Interviewer: What is the target?

Designer: A DUF3291 domain-containing protein from Alphaproteobacteria, possibly just one domain of it.

Interviewer: And the site?

Designer: A patch of helices and neighbouring loops, faced by a sheet of four strands on a 77-residue minibinder. No experimental affinity data support what follows; structures and outcomes alike are predictions.

Interviewer: The target sequence is: MADVYLAQINVARFRVAPHDPANTEFMAALDEVNAEAEAADGFIWRLVGDGKNATDIRLFADPHLLLNMSVWRDLDALRAFTYRNDRHAAIMKRRKDWFETIDTHLALWWVKAGHLPTPEEGADRLEAVRKNGPSSFAFTFTRPFQP

The starting binder is: MSKVEKKILRKVKRDLKKKGVKEIKSINIHRLESGGETFYVAQAEAINKKGEFLEFTYRANEKAKLDLLEVYPIKAR

Backbone model:
């Protein structure tokens, strides 16, 4: 088996400015979820910071947008962390408290070992899912593709 | 499919109908391990009575106790 790992990008859009006190509980929970992700079985890498460099493309033209990106050993590792972690589950159940409902907010794709995706790469994968639906280029948990 | 997974499937179908799903497109159940414990993730694509395409994600334990984690729109196929 070639050494490939699973990359993921997800985006959410805050209802109010990200640093508004209304988002304080979410921001604290996010810090804890990120720490737990880094300790999880199968975790490889995550984007540190928020990727808000002004040259970082289309997704960052929206100041309310939150972007997360990470790399995992495989789809089962990511799925297990995503849905087993009680802190993350609590965030998912309460997402309407902080975020607007948006269409197609997640994309998954395979990367070669040692490759760390950029925000621009993630944006391209997300755009592909939005425009064309899941494919071998970019897919979702419910419509996965093998490397 | 295991006895537990069949029970999860039945419960998910029932819950989707209760939540206003008009048509179930798919349900996939994944058996996963975390911290030495088995749990399940059931992910469904469905269409509600308003014609919206939605993805539902449930977590379940070995007793098929469901916990709906998220619902979000997806693009029609």
């Amino acid at each position: 088996m070639a050494d490939v790992y699973l990359a993921q990008i997800n985006v959410a859009r805050f209802r109010v400015a990200p640093h508004d006190p209304a988002n304080t509980e979410f921001m604290a929970a996010l810090d804890e979820v990120n720490a737990e992700a880094e300790a999880a079985d199968g975790f490889i890498w995550r984007l540190v910071g928020d990727g808000k460099n002004a040259t970082d493309i289309r997704l960052f033209a929206d100041p309310h947008l939150l972007l997360n990106m990470s790399v995992w050993r495989d789809l089962d590792a990511l799925r297990a962390f995503t849905y087993r972690n009680d802190r993350h589950a609590a965030i998912m159940k309460r997402r309407k408290d902080w975020f607007e409902t948006i269409d197609t907010h997640l994309a998954l794709w395979w990367v070669k070992a040692g490759h760390l995706p950029t925000p621009e790469e993630g944006a391209d994968r997300l755009e592909a899912v939005r425009k064309n639906g899941p494919s071998s280029f970019a897919f979702t948990f419910t419509r996965p593709f093998q490397p | 499919m295991s006895k537990v997974e069949k029970k999860i499937l039945r419960k998910v179908k029932r819950d989707l109908k209760k939540k206003g799903v008009k048509e179930i497109k798919s349900i996939n159940i994944h058996r996963l391990e975390s911290g030495g414990e088995t749990f399940y993730v059931a992910q469904a694509e469905a269409i509600n009575k308003k014609g919206e395409f939605l993805e539902f994600t449930y977590r379940a334990n070995e007793k098929a106790k469901l916990d709906l984690l998220e619902v979000y729109p997806i693009k029609a196929r």

Each mutant is made from the best design so far and compared with it. Does I74T/A76P confer improved predicted recognition of the target?

Designer: Yes, predicted recognition improves, and both edits carry forward. They sit in the binder's tail loop. I74 only grazes target D103, and neither new residue makes a lasting contact, while binder R77 shifts from target P134 to R143. Proline may stiffen the tail, but the contacts don't explain the gain.

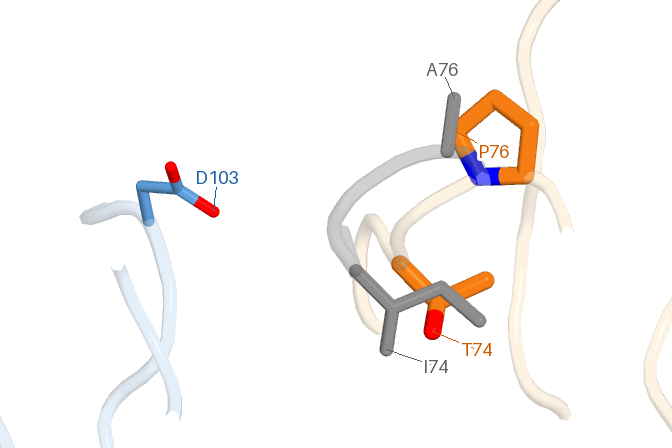
I74T/A76P near target D103, with old side chains gray, new ones orange and target residues blue. The close-ups each come from a single predicted structure, whose polar contacts are dashed; a bond that most other predictions lack is treated as absent in the text.

Interviewer: Tell me whether N28V/V41E/Y72W leaves predicted binding better or worse.

Designer: Worse. On strand 1, V28 gives up a faint touch on target T142. On strand 2, E41 gains a salt bridge to target R79, and on strand 4, W72 adds contact with target T101. But binder Q43 and E70 lose their hydrogen bonds to target Y83, which may outweigh those gains.

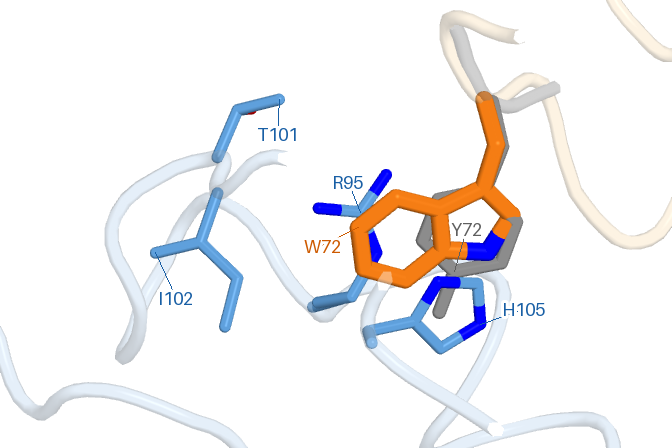
Y72W with target R95, T101, I102 and H105.

Interviewer: After L32I/D67E/P73F, is the binder predicted to attach better?

Designer: No, far less well in the model. On strand 1, I32 loses leucine's contact with target D76. On strand 4, E67 keeps the salt bridge to target K93 and F73 stays against target T101, but binder V71 loses its backbone hydrogen bond to target R95. Replacing proline might disturb that strand, though no edit is isolated.

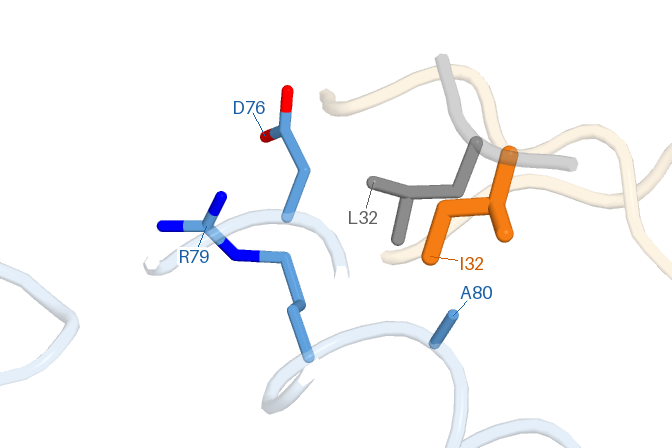
L32I with target D76, R79 and A80.

Interviewer: Does F39S/Y72F improve computed recognition?

Designer: No, computed recognition worsens sharply. Binder F39, on strand 2, lies against target A80 and R84. Serine hydrogen-bonds to R84 but leaves A80, and neighbouring contacts with target D76, R79 and Y83 go too. F72 keeps target H105 but loses R95. I suspect a small polar group cannot replace the ring at 39.

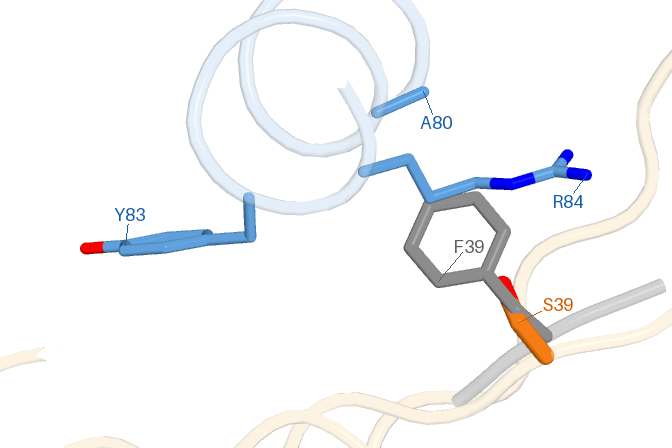
F39S with target A80, Y83 and R84.

Interviewer: Is modelled binding better or worse with Q43E/Y72T?

Designer: Neither; modelled binding looks about equal, so the best design so far stays. On strand 2, E43 trades hydrogen bonds to target R79 and Y83 for a salt bridge to R79 and contact with F141. T72 loses target R95, and binder E70 loses target Y83 and M92. Gains and losses may cancel.

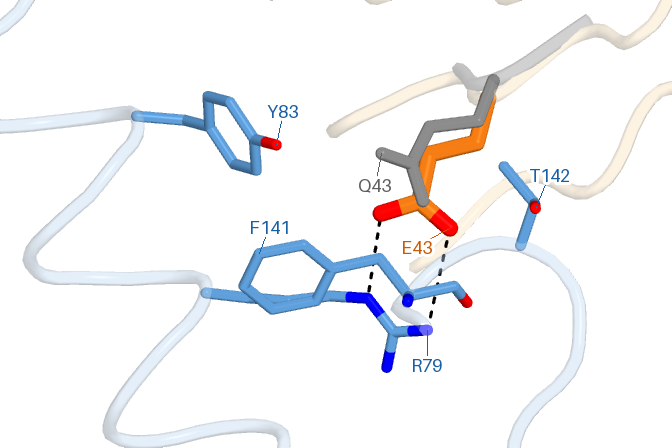
Q43E with target R79, Y83, F141 and T142.

Interviewer: Would the binder be expected to attach better after R59S/V71E?

Designer: No, it is expected to attach less well. Binder R59, on strand 3, hydrogen-bonds to the backbone of target Y83 and R84 and forms a salt bridge with D86. Serine seems too short for this, merely brushing Y83. E71 also loses the backbone bond to target R95, so either edit could be responsible.

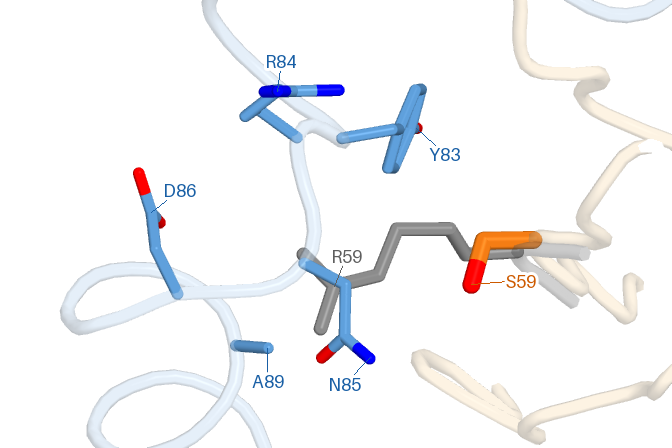
R59S with target Y83, R84, N85, D86 and A89.

Interviewer: Does L32A/R59K improve predicted recognition?

Designer: No, predicted recognition worsens. Binder A32 keeps target A80 but no longer reaches D76 or R79. K59 still bonds to the backbone of target R84, yet loses the Y83 bond and the D86 salt bridge. Lysine preserves the charge, but arginine's broad tip can donate hydrogen bonds in more directions, which may matter here.

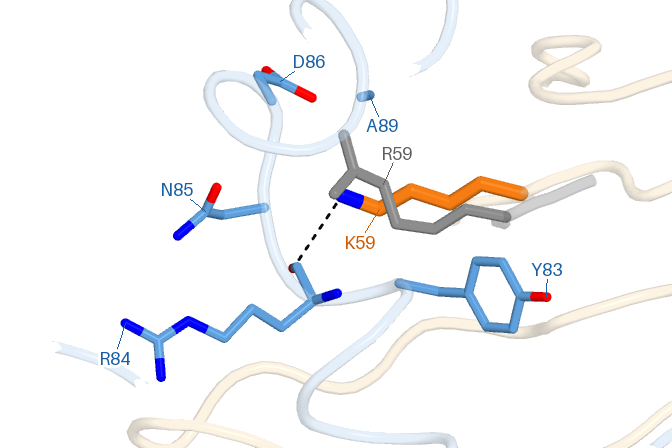
R59K with target Y83, R84, N85, D86 and A89.

Interviewer: Tell me how E33K/F39Y leaves computed binding.

Designer: Much worse, as computed. On strand 1, K33 loses a marginal contact with target A80. Y39 stays against target R84, but swaps packing against A80 for a hydrogen bond to its backbone. The hydroxyl may fit poorly there, or the charge reversal may cost something; such modest contact changes don't explain so large a drop.

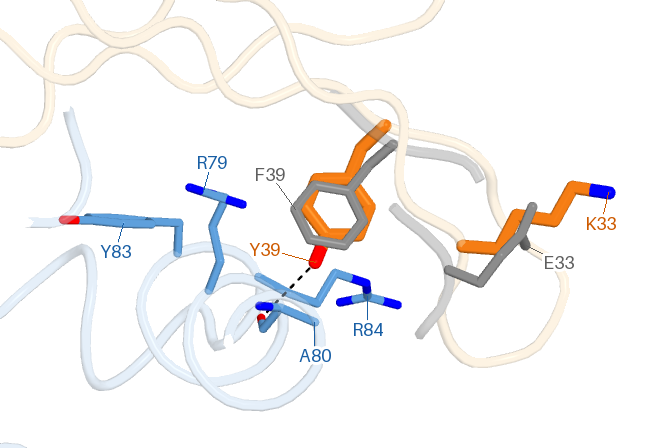
F39Y and E33K with target R79, A80, Y83 and R84.

Interviewer: After L32F/L68A/R77N, does the modelled binder attach better?

Designer: No, about as before in the model, so these edits are left behind. Binder F32 covers target D76, R79 and A80 as leucine does, suggesting room for a larger hydrophobic group. Position 68, on strand 4, only skims target K93 either way. In the tail, N77 leaves the like-charged target R143 and bonds to the backbone of P134.

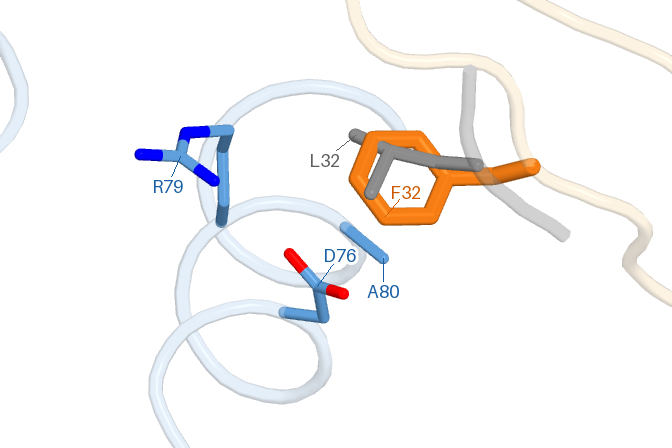
L32F with target D76, R79 and A80.

Interviewer: Does F39D/T57M confer better predicted recognition?

Designer: No, predicted recognition falls steeply. Binder D39 forms a salt bridge with target R84 but loses A80, and binder L32, S34 and V41 each lose packing. On strand 3, M57 keeps target Y83 and adds F141. As with serine, a polar link to R84 seems a poor substitute for the ring, though methionine could contribute.

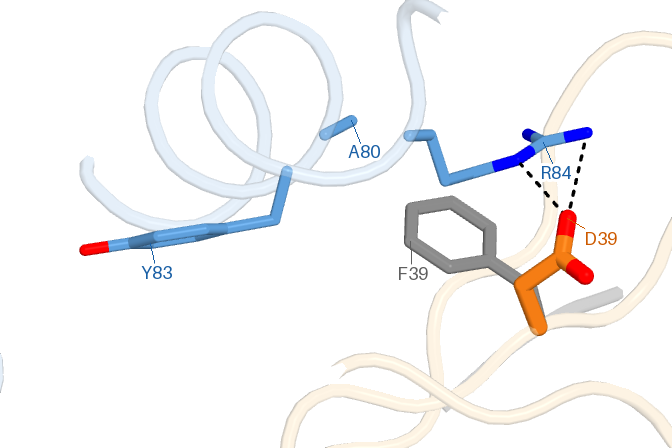
F39D with target A80, Y83 and R84.

Interviewer: Better or worse predicted binding with S34G/Y72F?

Designer: Neither; predicted binding is about level, and the best design so far stands. On strand 1, G34 largely lets go of target R84, and F72 keeps target H105 while losing R95. Both contacts look dispensable. Since Y72F is tolerated here, F39S becomes the likelier cause of the earlier drop.

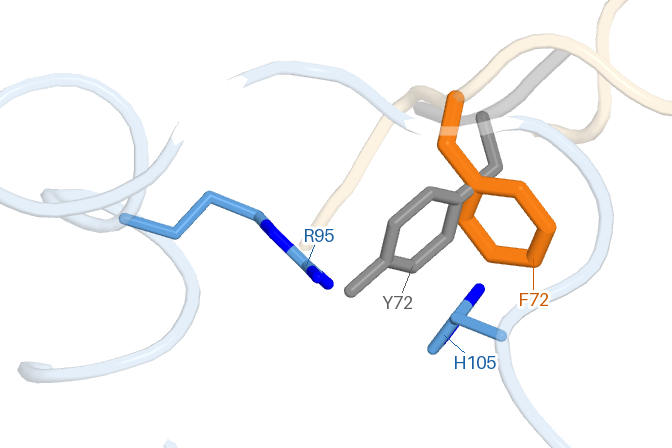
Y72F with target R95 and H105.

Interviewer: Is the binder expected to attach better after V41I/E45Q/R59H?

Designer: No, it is expected to attach much less well. Binder I41 keeps valine's contacts with target R79 and Y83, and Q45, also on strand 2, gains a hydrogen bond to target T142. H59 loses the backbone bonds to target Y83 and R84 and the salt bridge to D86. Histidine, shorter and mostly uncharged, is my main suspect.

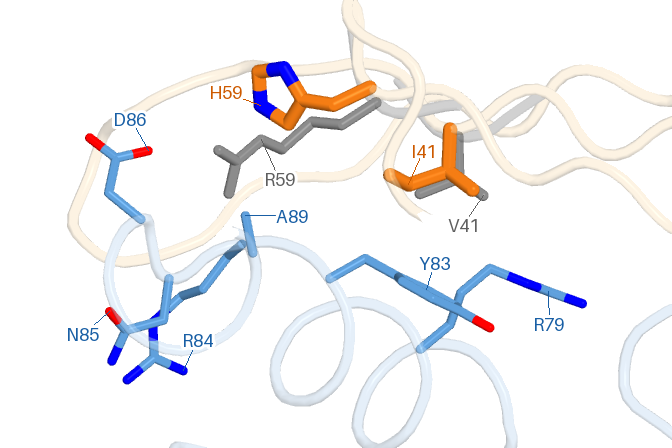
R59H and V41I with target R79, Y83, R84, N85, D86 and A89.

Interviewer: Does E33A/F39I improve modelled recognition?

Designer: No, modelled recognition worsens. Binder A33 has only a glancing contact with target R84. I39 rests against target Y83 and R84 but leaves A80, and binder V71 loses its backbone bond to target R95. Being hydrophobic may not suffice at 39; the flat shape of phenylalanine probably counts too.

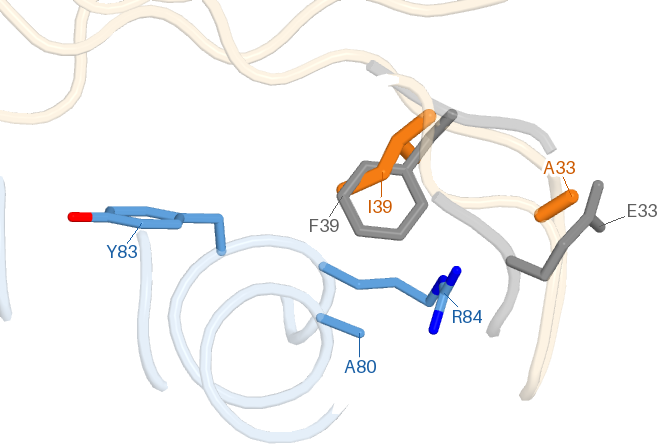
F39I and E33A with target A80, Y83 and R84.

Interviewer: Tell me whether Q43E/Y72N/K75P makes predicted binding better or worse.

Designer: Better in the prediction, and this becomes the best design so far. Binder E43 forms a salt bridge with target R79, and N72 hydrogen-bonds to target R95. In the tail, P75 abandons lysine's contact with target R130, nestles against G133 and P134, and makes a backbone bond to R143, which binder T74 now bonds to as well. Q43E gave no net gain alongside Y72T, so the reseated tail is a plausible cause, though it isn't isolated.

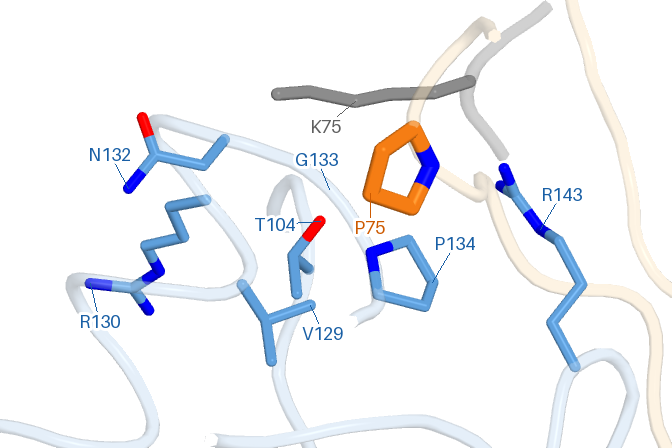
K75P with target T104, V129, R130, N132, G133, P134 and R143.

Interviewer: After E33K/E55A/N72Q, is the binder predicted to attach better?

Designer: Yes, it attaches better in the model, and all three edits are kept. Binder K33 hardly meets target A80, just like glutamate. On strand 3, A55 gives up a hydrogen bond to target T142, which binder E43 now lies against. Q72 keeps target H105 but drops the bond to R95. These contacts don't account for the gain. E33K's presence here does point toward F39Y in their earlier pairing.

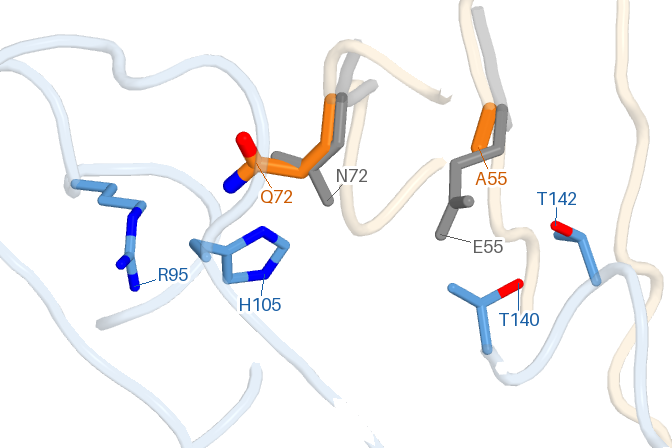
N72Q and E55A with target R95, H105, T140 and T142.

Interviewer: Does K25L/E43N/T74V improve computed recognition?

Designer: No, computed recognition is far poorer. Position 25, on strand 1, has no lasting target contact either way. Binder N43 loses target F141 and the salt bridge to R79. V74, lacking threonine's hydroxyl, loses the hydrogen bond to target R143, and binder P75 slips off target P134. Weakening the hold on both arginines probably explains the drop.

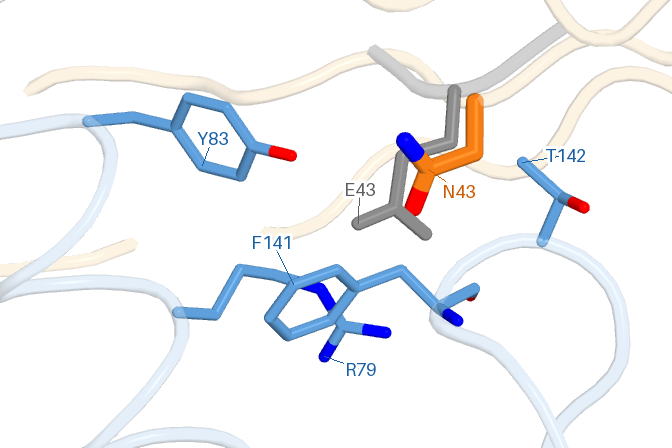
E43N with target R79, Y83, F141 and T142.

Interviewer: Does F39Y/R59N leave modelled binding better or worse?

Designer: Worse, as modelled. Binder Y39 preserves the packing against target A80 and R84 this time. N59 retains the backbone bond to target Y83, but loses the one to R84 and the salt bridge to D86. Asparagine presumably lacks the reach and charge, though tyrosine may share the blame.

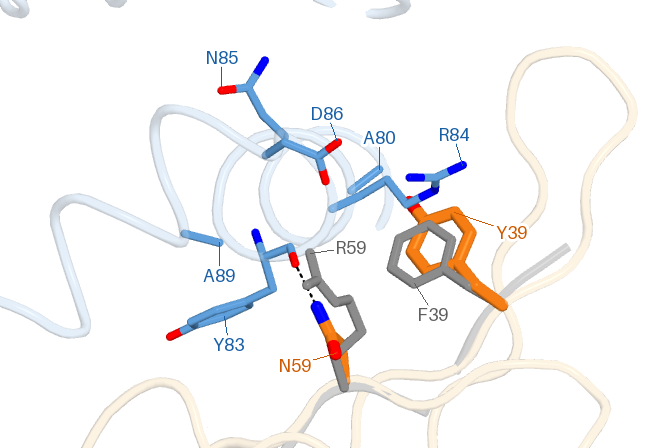
R59N and F39Y with target A80, Y83, R84, N85, D86 and A89.

Interviewer: After H30E/P75D, is the binder expected to attach better?

Designer: No, far less well by prediction. On strand 1, H30 rests against target R79 and hydrogen-bonds to it. Glutamate loses both interactions and sits near target D76, which likely repels it. D75 loses proline's hold on target G133, P134 and R143, and binder E43 loses its packing too. Either edit could be costly, even with arginines nearby to attract an acid.

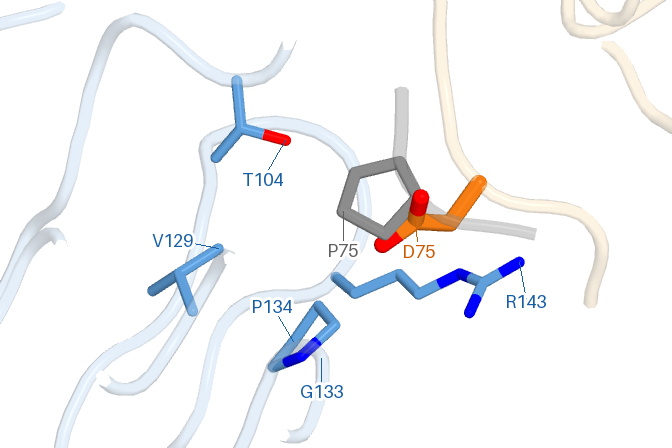
P75D with target T104, V129, G133, P134 and R143.

Interviewer: Which design is best overall?

Designer: The one carrying E33K/Q43E/E55A/Y72Q/I74T/K75P/A76P. It is predicted to bind far better than the start, with a confidently modelled interface. Its sequence is: MSKVEKKILRKVKRDLKKKGVKEIKSINIHRLKSGGETFYVAEAEAINKKGEFLAFTYRANEKAKLDLLEVQPTPPR

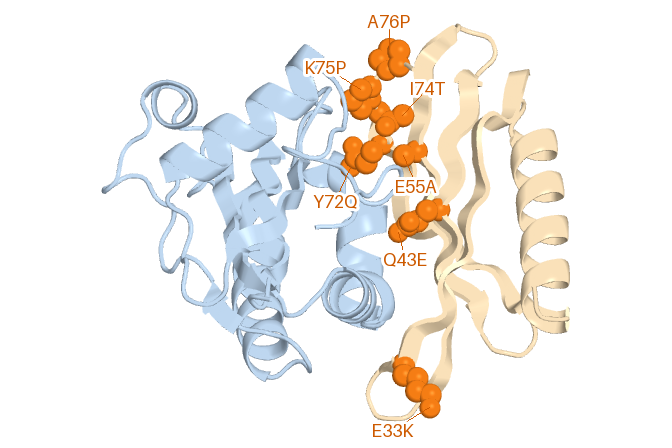
The whole final complex, with the target pale blue, the binder pale orange and side chains that differ from the start as orange spheres.

Interviewer: What does this target want from a binder?

Designer: The predictions favor phenylalanine at binder 39, against target A80 and R84, and arginine at 59, bonding to the backbone of target Y83 and R84 and pairing with D86. Every mutant replacing either fares worse, though always with other edits present.

Around target R79, they favor histidine at binder 30, leucine or phenylalanine at 32, and glutamate at 43. Binder V41, T57 and L69 cover target Y83, while binder E37, E45 and D67 pair with target R84, R143 and K93. In the tail, they favor threonine at 74 to bond with target R143 and proline at 75 against target G133 and P134. Binder 72 accepts varied side chains beside target H105.

The predictions argue against small or polar replacements at 39, shorter side chains or lysine at 59, and acids at 30 or 75. A new salt bridge appears to be no bargain when it costs the packing or hydrogen bonds around it.